# Side-chain swaps in a nanobody against a DUF2087 domain

The site on this DUF2087 domain-containing protein from Mycoplasmatota mixes exposed hydrophobic side chains with acidic and polar groups, largely on loops. A binder must cover the former without stranding the latter away from water or a bonding partner.

Target sequence: MKFDISDDDFNAFLETYVLSRTPLKFKEVPAKEKRKYMMLCMIIHHIDPTKIYHEFELNDILKPMVDDYVMIRRYLVDYGFLNREIDGSKYWVDCDLTEYSKFNKA

Starting nanobody (VHH): QVQLQESGGGLVQPGGSLRLSCTASESISSFYVIGWYRQISGKERELVARILFYMNRTDYSDSVKGRFTITRDNTKNTVYLQMNSLKRGDTAVYYCNAFRIRSGERQNIWGQGTQVTVSS

Backbone model:
């Protein structure tokens, strides 16, 4: 993991930024990087790790979660959760999901 | 090296039931997806059922919905496929598959398969 995130850090994030967990929906993209990172750690659990996505398929997953879904898609790649082809047409999960299991709890 | 061992295949009459088991040599909680595929003679492998652990979701092919049920037992490192109301068209070799990403590698692990034959 990129940050050392305590349970208290995550609980505070949930209270401030998460509108719903089922379906997953966020109030906004956090300004501080640690909080953005926690958002990404939650989102990755909603992406099928066996599937290769066209960009618009991935957008359809992200769009209900947050208004600025394009920014979140970029962050998912930049922080190493997703990888993509050089031509940008295809995306896939490229991280160890077991490292992020605490962000998948109710 | 992770291994998957299938069991529970056999010969059964139409309308009958079988329970397939897939036991992993490691904890199944280390995998993201575990499921069953089948290969009908002369065709490519096709998805039957899978559990996506981190998405809390179970997927079934349309041809088996309502008849087959996939479940897991973490204490036994085992995933089960309960197959009810079997039809001749369910005759196939059934393969267990497990997927994860570990040490930067996408790992797709297959069992050796177990034969299911539905015949009178």
């Amino acid at each position: 993991m990129k940050f050392d995130i305590s349970d208290d850090d995550f609980n505070a994030f949930l209270e401030t930024y998460v509108l719903s967990r089922t379906p997953l929906k966020f109030k906004e993209v956090p300004a501080k990087e640690k909080r953005k990172y926690m958002m990404l750690c939650m989102i990755i659990h909603h992406i099928d790790p066996t599937k290769i996505y066209h960009e618009f398929e991935l957008n359809d997953i992200l769009k209900p979660m947050v208004d600025d879904y394009v920014m979140i898609r970029r962050y998912l790649v930049d922080y190493g959760f997703l990888n993509r082809e050089i031509d940008g047409s295809k995306y896939w999960v490229d991280c160890d999901l077991t490292e992020y299991s605490k962000f998948n709890k109710a | 090296q992770v291994q998957l061992q299938e069991s529970g295949g056999g010969l059964v009459q139409p309308g009958g039931s079988l329970r397939l088991s897939c036991t992993a040599s490691e904890s199944i909680s280390s995998f993201y997806v575990i499921g069953w595929y089948r290969q009908i003679s002369g065709k490519e492998r096709e998805l039957v059922a899978r559990i996506l652990f981190y998405m809390n979701r179970t997927d079934y092919s349309d041809s088996v919905k309502g008849r087959f049920t996939i479940t897991r037992d973490n204490t036994k490192n085992t995933v089960y496929l309960q197959m009810n109301s079997l039809k001749r068209g369910d005759t196939a070799v059934y393969y267990c598959n497990a997927f994860r990403i570990r040490s930067g590698e996408r790992q797709n692990i297959w069992g050796q398969g177990t034969q299911v034959t539905v015949s009178s």

All structures and binding effects described here are computed, not measured. Each mutant is built from and compared with the reference, the best design so far. Nanobody numbering is sequential.

## 1. p.Arg57Lys

Binder Arg57, in CDR2, only grazes target Asp48. Replacing it with lysine is computed to be favorable, and this mutant becomes the reference. Lys57 has no persistent target contact, and binder Leu52 eases away from Asp48. These contacts do not explain the gain.

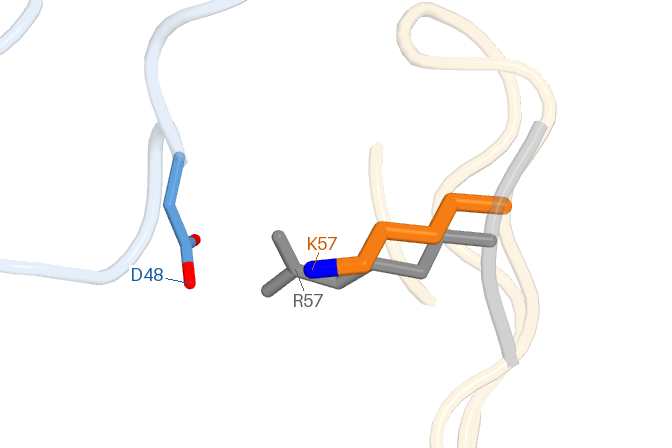
The p.Arg57Lys swap near target Asp48, with the old side chain gray, the new one orange and target residues blue. Dashes in these pictures mark polar contacts in a single prediction; the description keeps to bonds found in a majority of the models.

## 2. p.Ser103Arg

Binder Ser103, in CDR3, has no stable contact with the target. Arginine here is computed to be neutral, so serine stays. Arg103 also finds no partner, although binder Leu52 regains its packing on target Asp48. The position probably faces solvent.

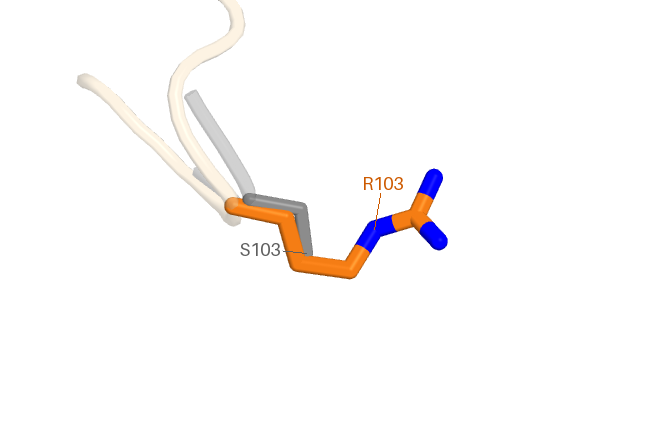
The p.Ser103Arg swap, with no target residue close enough to draw.

## 3. p.Phe99Trp

Binder Phe99, in CDR3, lies against target Pro49 and Thr50. The tryptophan mutant underperforms in silico by a wide margin. No reliable binding arrangement emerges, suggesting that this spot needs a close fit that the larger indole cannot provide.

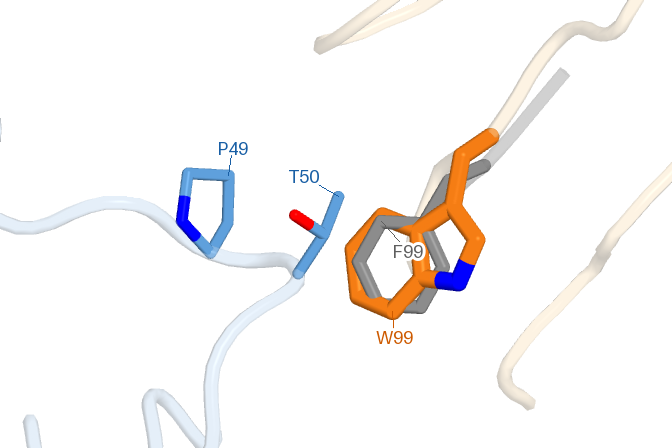
The p.Phe99Trp swap beside target Pro49 and Thr50.

## 4. p.Tyr54Leu

In CDR2, binder Tyr54 covers target His45, Leu97 and Thr98, while its backbone hydrogen-bonds to target Asn104. Leucine is computed to be unfavorable. It keeps only Leu97 and the backbone bond. Binder Met55 loses target His46 and Ile47, though binder Ile101 gains target Cys95. A broad ring probably spans this patch better than a branched chain.

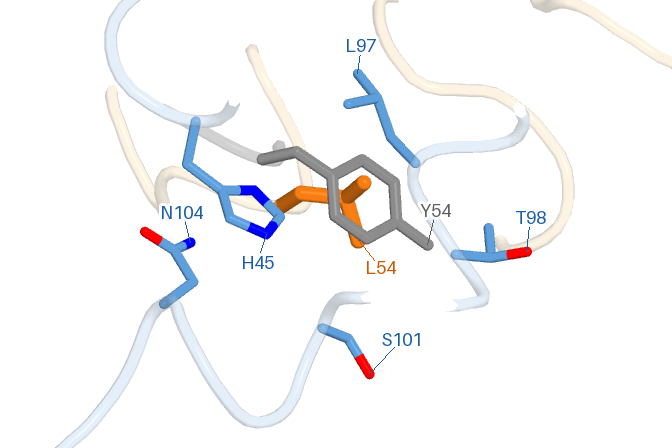
The p.Tyr54Leu swap among target His45, Leu97, Thr98 and Asn104.

## 5. p.Leu52Phe

Binder Leu52, in CDR2, makes only marginal contact with target Asp48. With phenylalanine, the design underperforms in silico. Phe52 does rest on Asp48, but binder Tyr54 loses target Leu97. A nonpolar ring offers a carboxylate little, and its bulk may shift the loop.

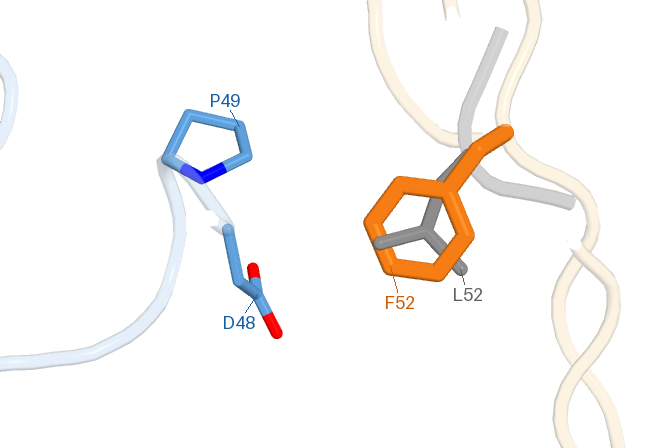
The p.Leu52Phe swap near target Asp48 and Pro49.

## 6. p.Tyr32Trp

Binder Tyr32, in CDR1, touches target Pro49, Asp96 and Leu97, and hydrogen-bonds to Asp96 and the backbone of Cys95 and Leu97. Tryptophan is computed to be strongly unfavorable. It retains the packing but none of the hydrogen bonds. Binder Tyr54 loses target Thr98, and binder Met55 moves from target His46 and Ile47 toward His45. The added bulk may displace CDR2.

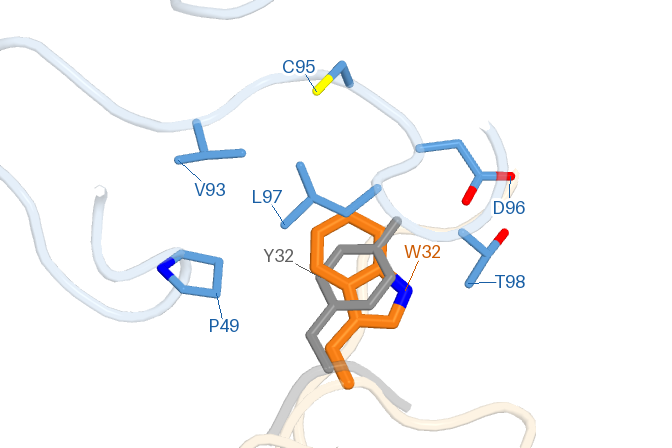
The p.Tyr32Trp swap among target Pro49, Cys95, Asp96 and Leu97.

## 7. p.Phe99Leu

This swap puts leucine in place of the binder ring resting on target Pro49 and Thr50. The mutant falls far behind the reference in silico, and its placement on the target is uncertain. Aromatic faces stack well on proline, but the tryptophan result suggests that phenylalanine's size matters too.

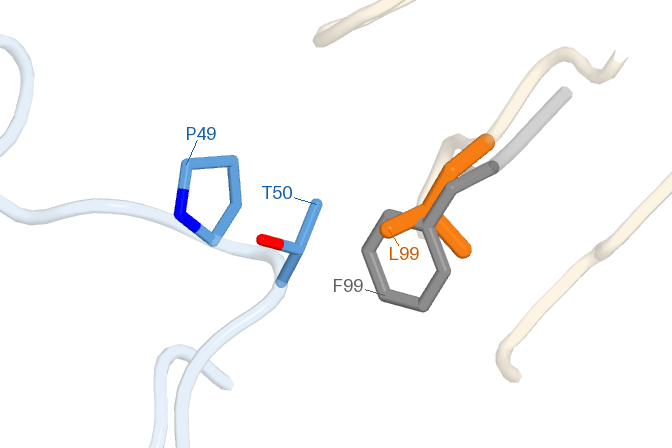
The p.Phe99Leu swap beside target Pro49 and Thr50.

## 8. p.Arg106Pro

Binder Arg106, in CDR3, hydrogen-bonds to the backbone of target Pro49 and Val93 and leans on target Trp92. Proline is computed to be highly unfavorable, yielding no dependable model of the complex. It lacks arginine's reach and hydrogen-bond donors and also constrains the backbone, any of which could be responsible.

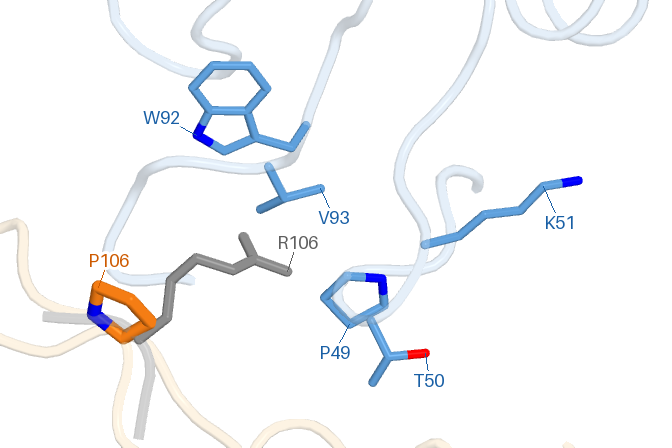
The p.Arg106Pro swap near target Pro49, Trp92 and Val93.

## 9. p.Met55Leu

Binder Met55, in CDR2, runs along target His46, Ile47 and Asp48. The leucine mutant greatly underperforms in silico. Leu55 touches target His45 and His46 instead. Both side chains are hydrophobic and similar in size, so shape is the likelier cause.

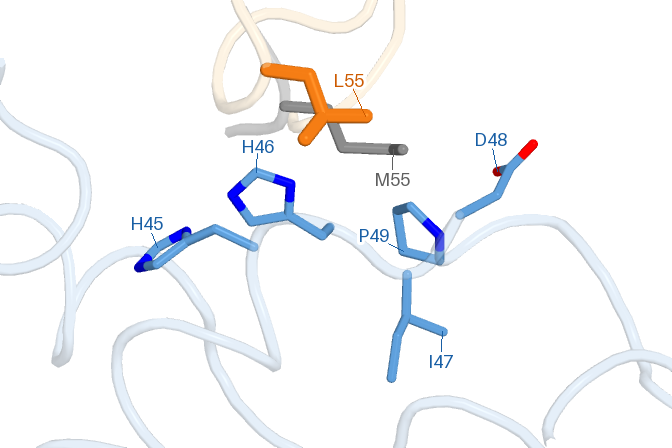
The p.Met55Leu swap along target His45 through Pro49.

## 10. p.Leu52Ala

Alanine shortens binder Leu52, which just brushes target Asp48. The swap is computed to be very unfavorable. Ala52 makes no lasting target contact, binder Tyr54 loses target Thr98, and binder Met55 loses target Ile47. Taken with the phenylalanine result, this suggests that leucine is the appropriate size to support its CDR2 neighbors.

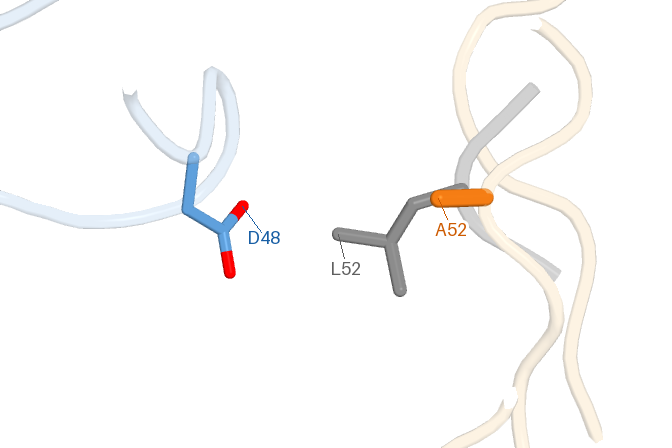
The p.Leu52Ala swap near target Asp48.

## 11. p.Tyr54Lys

Lysine replaces the binder tyrosine that covers target His45, Leu97 and Thr98. In silico, the mutant underperforms severely, and no well-defined complex is predicted. A thin, charged chain is probably a poor substitute for a ring on this partly hydrophobic patch.

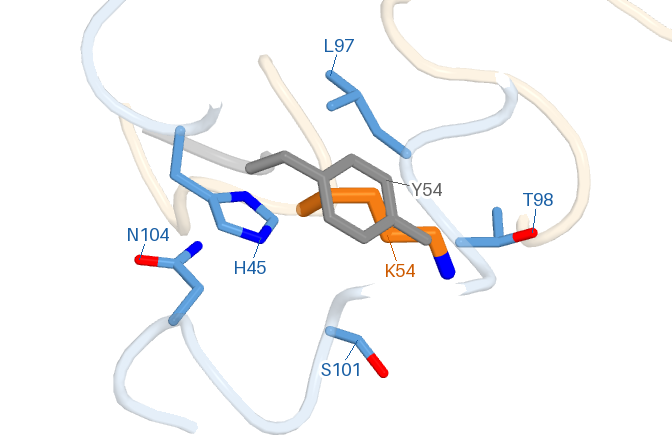
The p.Tyr54Lys swap among target His45, Leu97, Thr98 and Asn104.

## 12. p.Met55Gly

Glycine removes the binder side chain lying along target His46, Ile47 and Asp48. This is computed to be strongly unfavorable. Gly55 has no sustained target contact, and the backbone bond from binder Tyr54 to target Asn104 disappears. Lost packing and a looser loop may both contribute.

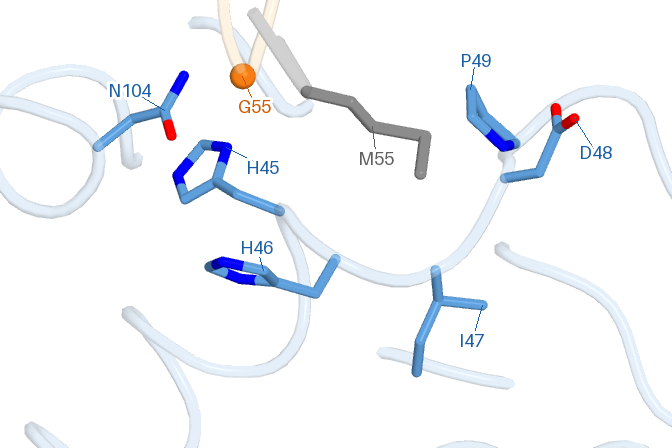
The p.Met55Gly swap near target His45 through Pro49 and Asn104.

## 13. p.Tyr32Asp

Aspartate replaces binder Tyr32, which packs on target Pro49, Asp96 and Leu97 and hydrogen-bonds along the Cys95 to Leu97 stretch. The mutant outperforms the reference in silico and takes its place.

Asp32 touches only Leu97, but binder Arg102 now forms a salt bridge with Asp96, and binder Ile101 reaches Cys95. The smaller residue may let CDR3 approach the target. Because aspartate also gives up the tyrosine's hydrogen bonds, crowding better explains the tryptophan result than loss of those bonds alone.

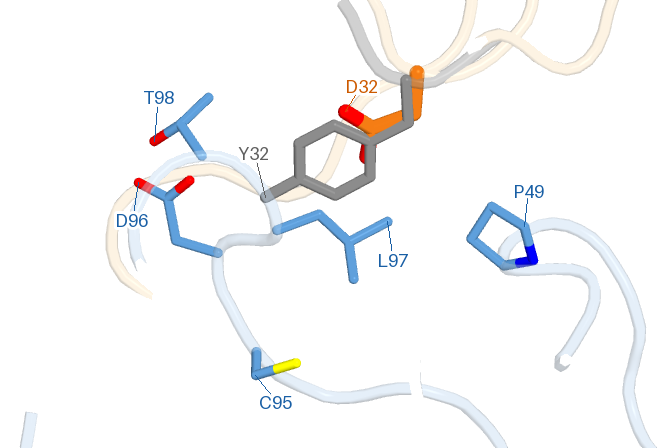
The p.Tyr32Asp swap among target Pro49, Cys95, Asp96 and Leu97.

## 14. p.Met55Ile

Binder Met55 still contacts target His46, Ile47 and Asp48 in the new reference. Isoleucine is computed to be favorable and is carried forward. Ile55 touches only target His45. Binder Tyr54 trades target Thr98 for Pro49, binder Asp32 leaves target Leu97, and binder Val33 leaves Pro49.

The contacts alone do not explain the gain. Branching next to the backbone may shape the loop in a way that leucine and glycine cannot, although those swaps were made with binder Tyr32 present.

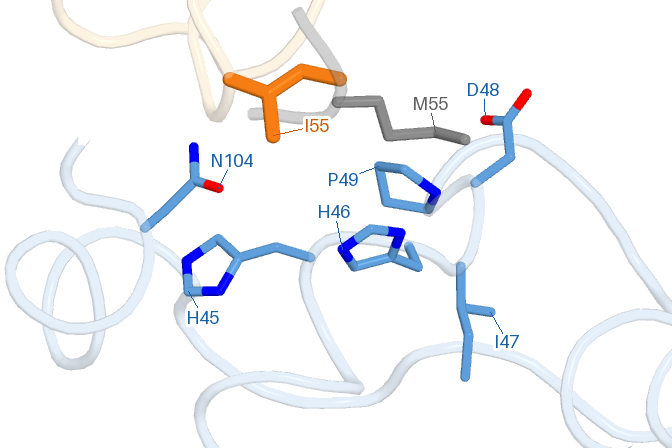
The p.Met55Ile swap near target His45 through Pro49 and Asn104.

## 15. p.Ile101Met

Binder Ile101, in CDR3, sits against target Val93 and Cys95. Methionine underperforms in silico. It loses both and touches target Asp94 instead, exchanging nonpolar neighbors for a charged one. The compact, branched side chain probably fits better.

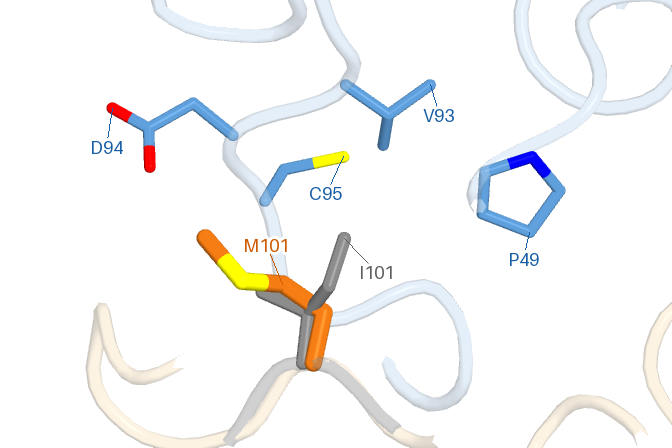
The p.Ile101Met swap beside target Val93, Asp94 and Cys95.

## 16. p.Tyr54Glu

Binder Tyr54 now rests on target His45, Pro49 and Leu97. Glutamate is computed to be highly unfavorable, and the nanobody cannot be placed with confidence. With either charge faring worse than leucine, and leucine worse than tyrosine, this position appears to need a broad, uncharged surface.

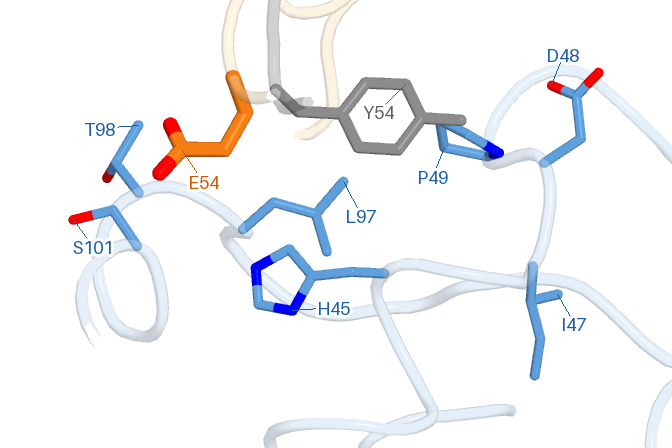
The p.Tyr54Glu mutant laid onto the earlier design's pose, near target His45, Pro49 and Leu97.

## What the target favors

The best design is p.Tyr32Asp + p.Met55Ile + p.Arg57Lys. It far outperforms the starting nanobody in silico, and its interface is predicted with confidence.

Final sequence: QVQLQESGGGLVQPGGSLRLSCTASESISSFDVIGWYRQISGKERELVARILFYINKTDYSDSVKGRFTITRDNTKNTVYLQMNSLKRGDTAVYYCNAFRIRSGERQNIWGQGTQVTVSS

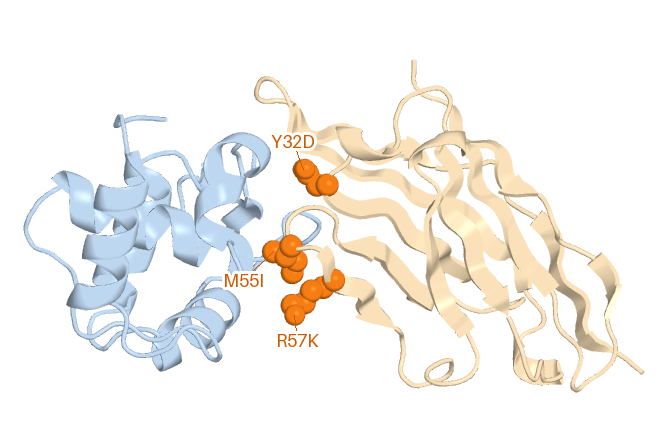
The final complex, with the target pale blue, the binder pale orange and side chains that differ from the start as orange spheres.

The predictions favor aromatic rings around target Pro49: binder Phe99, which also covers target Thr50, and binder Tyr54, which extends to target His45 and Leu97. They also favor isoleucine at binder position 55, against target His45, and at 101, against target Val93 and Cys95.

Binder arginines supply the polar contacts. Arg106 bonds to the backbone of target Pro49 and Val93, Arg102 pairs with target Asp96, and Arg50 engages target Asp48 and Thr50. Arg50, Arg102 and binder Val33, which touches Thr50, are never swapped, so their contributions remain inferred.

Away from direct contact, the predictions favor aspartate at binder position 32, leucine at 52 and lysine at 57. They disfavor added bulk at 32, resizing 52 or 99, losing the ring or adding charge at 54, leucine or glycine at 55, methionine at 101 and proline at 106.